# Side-chain substitutions in a minibinder against an XRE family regulator

The site posed the problem of covering aromatic and aliphatic side chains while accommodating the polar and charged groups beside them. The target was a DNA-binding XRE family transcriptional regulator from Nonomuraea soli, possibly a single domain of it, and the binder was an 88-residue miniprotein with three helices. All structures and effects were predicted, and no binding measurements were involved.

Target sequence: MRTTTAPPARRPMVRLRTSQWDRIKRAHGYTTDEACAQKLQVARTTITRIKSGDVEPSQKFIAALLWHFQGARFEDLFEVVVSSNAAEPTR

Starting binder sequence: DSEEEEIKEEYLAVARELKRMIKELKEEGETPAAGKLRGLLRRIEDAIKRGDFSPESREQLLQAFQQHMFNVMVAIARRRAERREEEQ

Here is the predicted structure of the unmutated complex.
């Protein structure tokens, strides 16, 4: 019989800094999230949900942003928080 | 050709960002995370030296980049949690 215990969540949480997202878009000549979504090869709704906090940015999204938007820095565009509030993510 | 030159420029830019992140991680005491990024940096620099700009190699490097970004996020969050506990 296998027992599973769910430990208290201390997961890292990543949030996109929306003001920095707006800045990097303009630096690369983009005026819409849709144009950026095409460049990043993600759905536009993914960007919308990340900006609203409904979805945590994935490793794929973060990597694509840093890879394709030269001059983007992880620490400028994202904040990493310890998940004291991870038990009930906001929707 | 021009496609390969664009990929080379992409790799050079990513390498510069990796070097910056490694330095900052080491200054923050995040040595394991810095080590993982250094391994990826070496792979990208080796591809540049060899002139290996094939789409297959690019995809593999991007996938490794994706994986290492998760490890960096976990390391930073763990480090900050440990510091908070020590201060209490």
């Amino acid at each position: 019989m296998r027992t599973t215990t769910a430990p208290p969540a201390r997961r890292p949480m990543v949030r996109l800094r929306t003001s920095q997202w707006d800045r990097i878009k303009r630096a690369h000549g983009y005026t819409t999230d849709e144009a950026c979504a095409q460049k990043l090869q993600v759905a536009r709704t993914t960007i919308t949900r990340i900006k609203s906090g409904d979805v945590e940015p994935s490793q794929k999204f973060i990597a694509a942003l840093l890879w394709h938007f030269q001059g983007a820095r992880f620490e400028d565009l994202f904040e990493v928080v310890v998940s004291s509030n991870a038990a009930e993510p906001t929707r | 050709d021009s496609e390969e030159e664009e990929i080379k420029e992409e790799y050079l830019a990513v390498a510069r960002e990796l070097k910056r992140m490694i330095k900052e991680l080491k200054e923050e005491g995040e040595t394991p995370a810095a080590g993982k990024l250094r391994g990826l940096l070496r792979r990208i620099e080796d591809a540049i030296k060899r002139g290996d700009f094939s789409p297959e190699s690019r995809e593999q490097l991007l996938q490794a980049f994706q994986q290492h970004m998760f490890n960096v996020m976990v390391a930073i969050a763990r480090r900050r949690a440990e510091r908070r506990e020590e201060e209490q």

Initially, binder helices 1 and 3 met around target W67, and helix 3 continued across target L66, F74, P12 and V80. Each design was made from the best one so far, called the baseline, and compared with it. Residues belong to the binder unless marked as the target's.

## V14N

V14, on helix 1, packed against target W67. V14N was expected to improve binding greatly, and it entered the baseline. Asparagine kept the packing and added a hydrogen bond to the backbone of target W67, which valine's side chain could not supply. The pose also shifted, and E24 formed a salt bridge with target R73. Both polar contacts probably contributed.

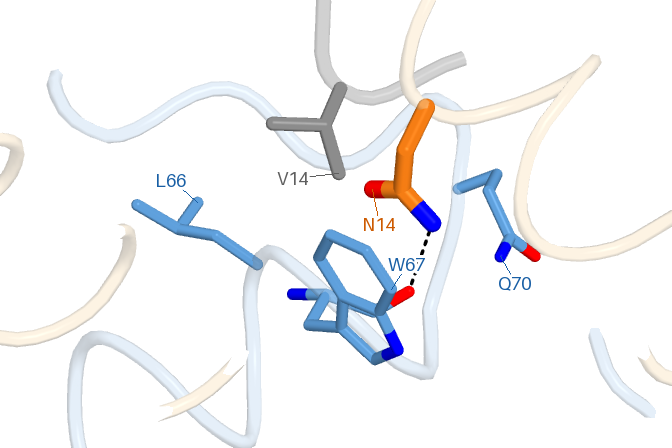
V14N beside target L66, W67 and Q70, with the old side chain gray, the new one orange and target residues blue. In every panel, a dashed line is a polar contact in that particular model; the text follows the consensus of the predictions, so the two can differ.

## Y11M+R58H+L62V

Y11 on helix 1 and L62 on helix 3 lay against target W67, while R58 on helix 3 only grazed target W67 and H68. Given these substitutions, predicted binding dropped, and the baseline stood. H58 packed and hydrogen-bonded with target W67, V62 stayed in contact, and E6 and E10 gained polar partners, but M11 scarcely reached the tryptophan. Reduced cover of its ring may have outweighed the gains.

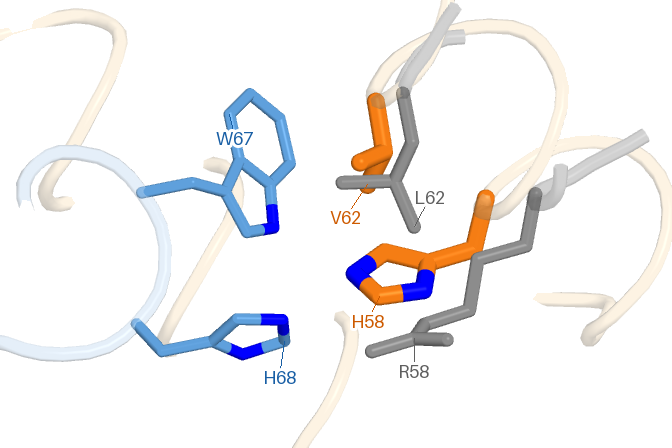
R58H and L62V beside target W67 and H68.

## F65W+F70Y

On helix 3, F65 contacted target A63, L66 and W67, and F70 contacted target Q59. Carrying F65W+F70Y, the binder was predicted to bind better than the baseline, and both were kept. W65 preserved the packing and hydrogen-bonded to the backbone of target A63, while Y70 also reached target I62. Retaining aromatic rings while adding a donor and extra reach plausibly helped, although the two effects were not separated.

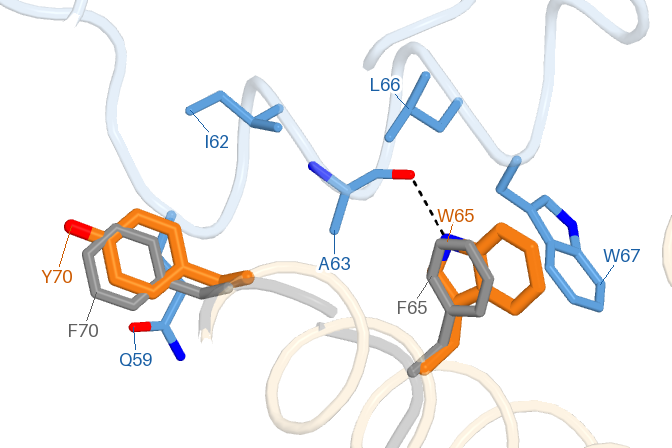
F65W and F70Y with target Q59, I62, A63, L66 and W67.

## E9R+A13G+M73Q

On helix 1, E9 had no stable target contact and A13 touched target Q70; M73, on helix 3, rested on target F74. This design was expected roughly to equal the baseline in binding and was not adopted. R9 and G13 only brushed target Q70, which lost E17 but gained contacts with E10 and N14. Q73 packed against target L66 and F74, suggesting that glutamine was long enough to stand in for methionine.

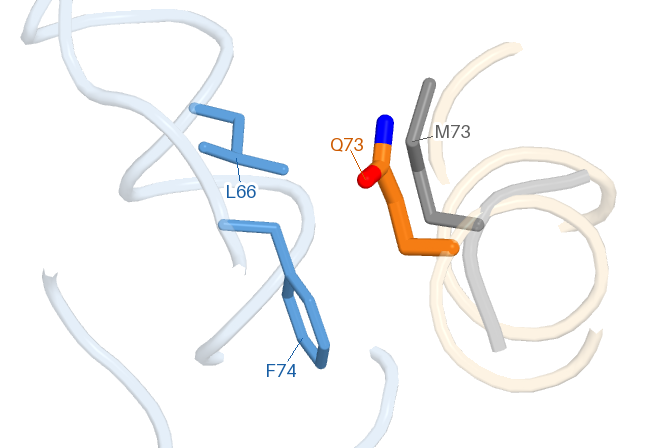
M73Q near target L66 and F74.

## E10Y+R20N+W65A

E10 packed and hydrogen-bonded with target W67, and R20, also on helix 1, lay against the like-charged target R73. W65 covered target A63, L66 and W67. E10Y+R20N+W65A was expected to weaken binding severely and was discarded. No reliable pose emerged. Removing the large W65 ring and its backbone hydrogen bond was a plausible cause, but the other substitutions could have contributed.

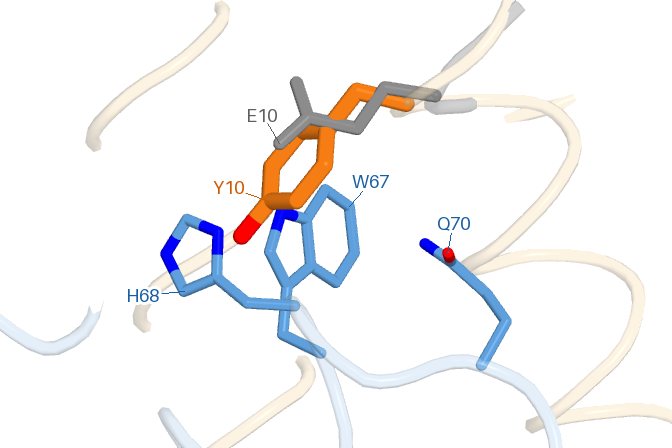
E10Y near target W67, H68 and Q70, with the variant laid onto the earlier design's pose.

## R43A+M73Q

R43, on helix 2, made no lasting target contact, and M73 lay on target F74. With R43A+M73Q, predicted binding stayed about level, and the baseline was retained. A43 remained off the interface, and Q73 still met target F74, again suggesting tolerance for a long polar side chain there.

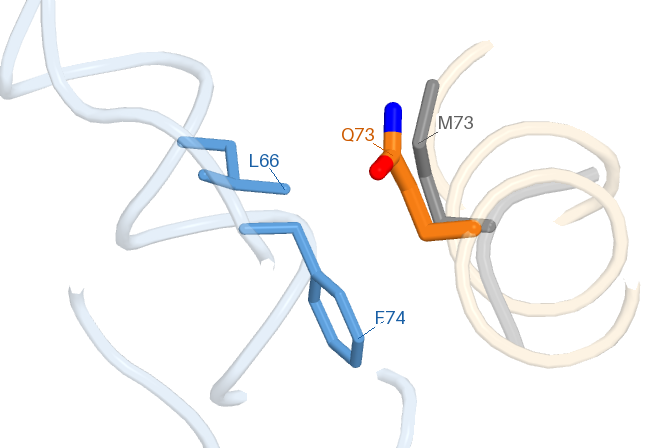
M73Q alongside target L66 and F74.

## L40I+Q66N+R78I

L40, on helix 2, had no steady target partner. On helix 3, Q66 touched target Q59, K60 and A63, and R78 touched target P12. Carrying these substitutions, the binder was predicted to bind better, and all three joined the baseline. I40 stayed off the interface, N66 retained only target A63, and Y70 gained target V14. I78 packed against target P12, V80 and V82. Matching a branched hydrocarbon to this nonpolar patch was a likely benefit, though it was not tested alone.

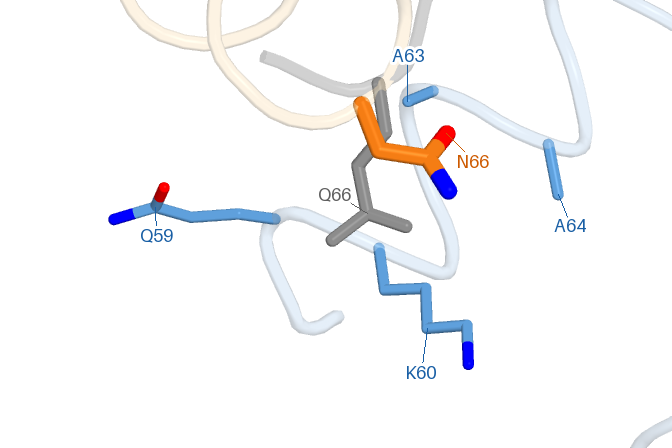
Q66N with target Q59, K60, A63 and A64.

## Y11R+R20Y+Y70L

Y11 contacted target W67, R20 adjoined target R73, and Y70 spanned target V14, Q59 and I62. The design was expected to fall far short of the baseline in binding and was set aside. Its pose could not be placed with confidence. Losing both interface tyrosines may have removed too much aromatic packing, although the share of R20Y remained unknown.

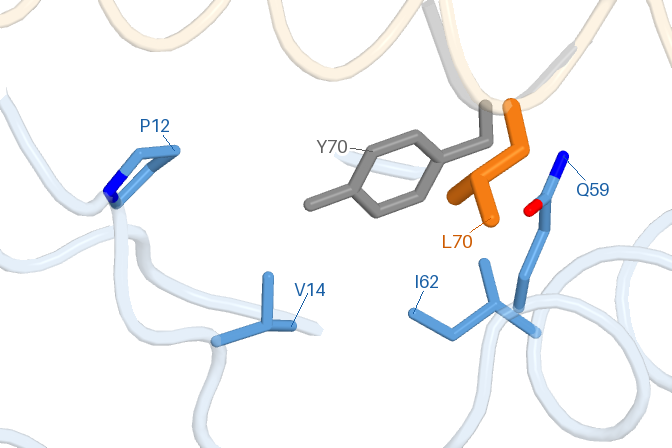
Y70L with target P12, V14, Q59 and I62.

## E9R+E17P

E9 lay outside the interface, while E17, on helix 1, packed against target Q70. E9R+E17P was expected to weaken binding and was not kept. R9 found no stable partner, and P17 only skimmed target Q70 and G71. Because E9R had appeared in an earlier design without net cost, proline was the likelier cause: it lacks the backbone NH that helical hydrogen bonding uses.

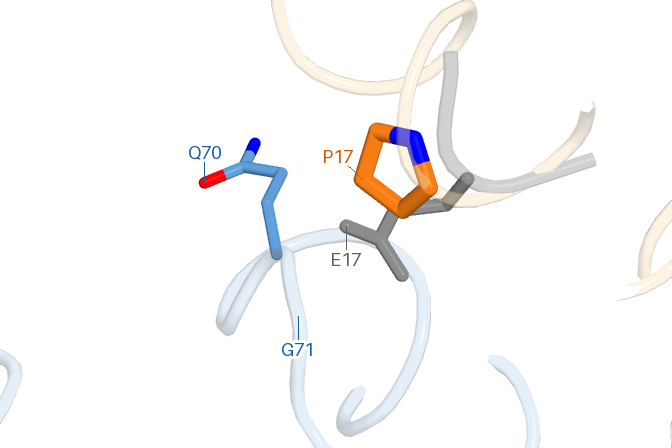
E17P near target Q70 and G71.

## M21E

M21, on helix 1, made no steady contact with the target. Given M21E, predicted binding fell sharply, leaving the baseline in place. No dependable pose was obtained, and the interface contacts offered no explanation. The methionine may have supported the binder's own core, where a charge would be costly.

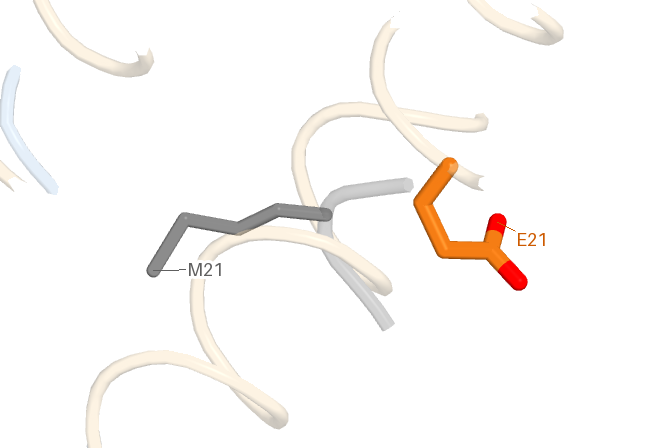
M21E, with the variant laid onto the earlier design's pose and no target residue close enough to draw.

## I44N

I44 reached from helix 2 to pack against target W67. Carrying I44N, the binder was predicted to bind far worse than the baseline, and the substitution was rejected. N44 hardly met the tryptophan, and A77 lost target F74. The position appeared to need nonpolar bulk: unlike N14, this asparagine gained no hydrogen bond to the target.

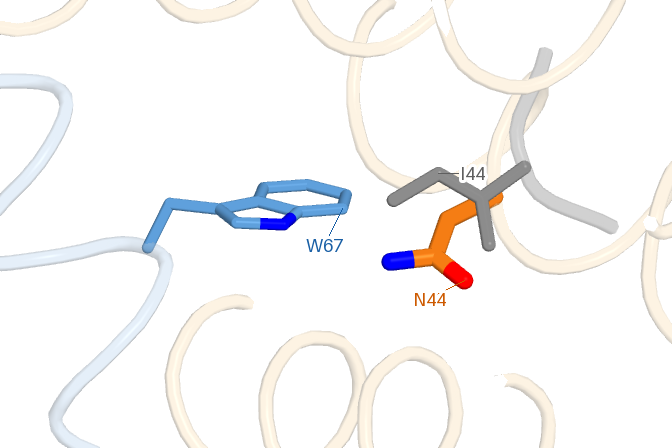
I44N beside target W67.

## M73A+E85L

On helix 3, M73 contacted target F74, and E85 had no consistent target contact. This design was expected to fall well below the baseline in binding and was dropped. A73 still touched target F74 and L85 stayed clear of the target, but I78 lost target V82. Since glutamine had been tolerated at position 73, side-chain length may have mattered more than polarity, although an effect of E85L could not be excluded.

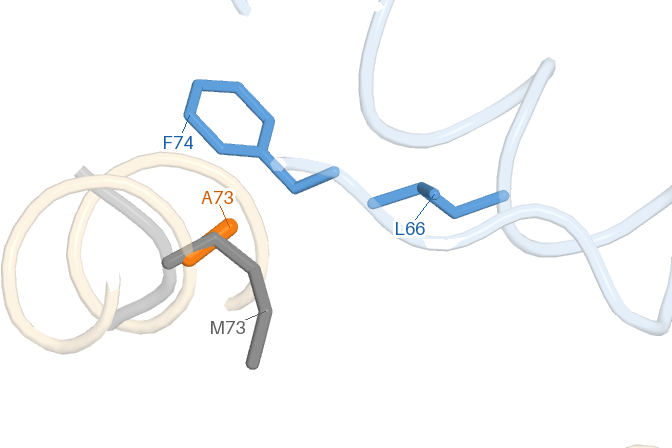
M73A near target L66 and F74.

## E10T+E24Q+A77K

E10 hydrogen-bonded to target W67, E24 on helix 1 formed a salt bridge with target R73, and A77 on helix 3 sat against target F74 and E75. These substitutions were expected to weaken binding greatly, and none was kept. T10 kept the packing without the hydrogen bond, Q24 merely grazed target E75, and K77 met target V80 instead of alanine's partners. V74 lost target F74, and I78 lost target V80 and V82. Lost polar contacts and crowding by lysine were both plausible causes.

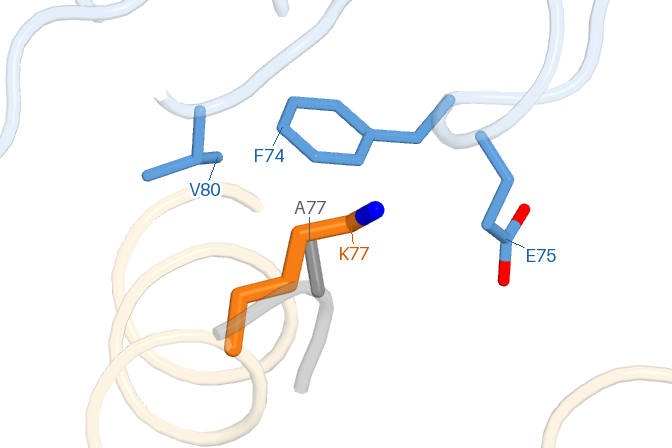
A77K with target F74, E75 and V80.

## G39R

G39, on helix 2, had no persistent contact with the target. With G39R, predicted binding remained about the same, and the baseline was unchanged. Arginine found no partner either, consistent with a position facing away from the site.

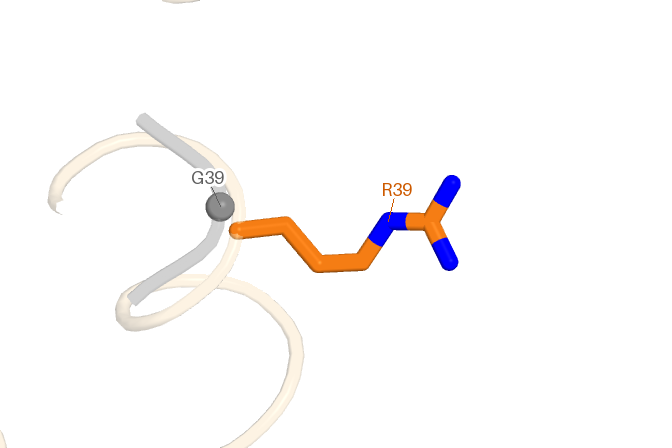
G39R, with no target residue close enough to draw.

## E24W

E24 paired with the positive charge of target R73. Carrying E24W, the binder was predicted to bind much worse than the baseline, so glutamate stayed. W24 packed against target E75, and E17 gained a hydrogen bond to the backbone of target G71. However, the salt bridge disappeared, and Y70, A77 and I78 lost target V14, E75 and V80, respectively. Together with the design containing E24Q, this suggested that the negative charge helped hold the binder in position.

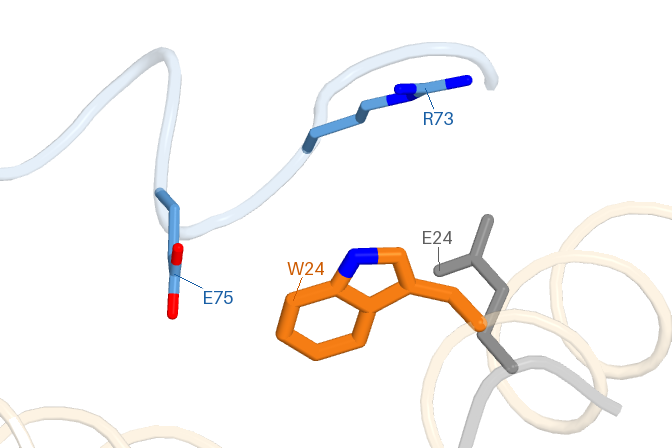
E24W near target R73 and E75.

## E10S+N66M+M69Y

E10 packed and hydrogen-bonded with target W67; on helix 3, N66 touched target A63 and M69 touched target L66. The design was expected to fall far short of the baseline in binding and was not adopted. S10 hydrogen-bonded to target Q70 instead. M66 added packing with target K60 and a backbone hydrogen bond with target Q59, and Y69 kept target L66. Farther along, A77 lost target F74 and E75, and I78 lost target V80. The bulkier residues may have displaced helix 3, and losing the E10 contacts may have added to the cost.

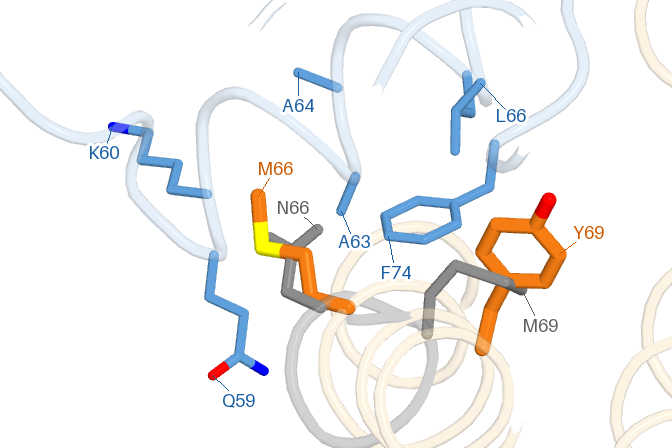
N66M and M69Y with target Q59, K60, A63, A64, L66 and F74.

## The best design and the target's preferences

The best design carried V14N+L40I+F65W+Q66N+F70Y+R78I. It was predicted to bind far better than the starting binder, and its interface was modelled with confidence.

Final binder sequence: DSEEEEIKEEYLANARELKRMIKELKEEGETPAAGKLRGILRRIEDAIKRGDFSPESREQLLQAWNQHMYNVMVAIAIRRAERREEEQ

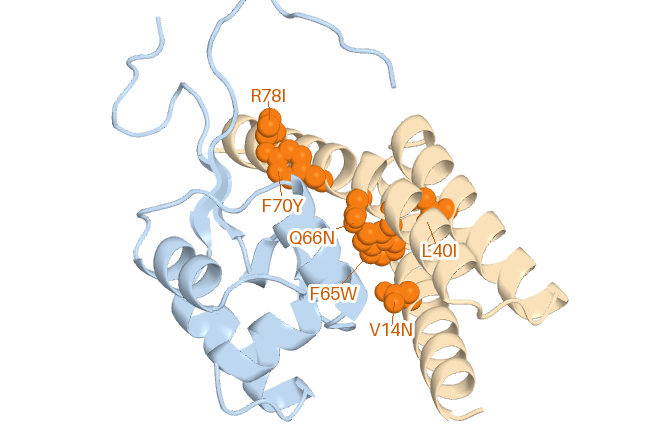
The whole final complex, with the target pale blue, the binder pale orange and the side chains that differ from the start shown as orange spheres.

The predictions favored enclosing target W67 with Y11, I44, L61, L62 and W65, supported by hydrogen bonds from E10 and N14. Along helix 3, they favored aromatic residues at 65 and 70, a long side chain at 73 against target F74, a small one at 77, and a branched nonpolar one at 78 against target P12, V80 and V82. Position 24 was best served by a negative charge facing target R73.

The evidence was most direct for N14, M21, E24 and I44, each examined through a single substitution; the other preferences rested on combined substitutions or modelled contacts. The predictions argued against a negative charge at 21, a small polar residue at 44 and removal of the charge at 24. Less directly, they disfavored proline in helix 1, trimming the interface aromatics, and added bulk that loosened the far end of helix 3.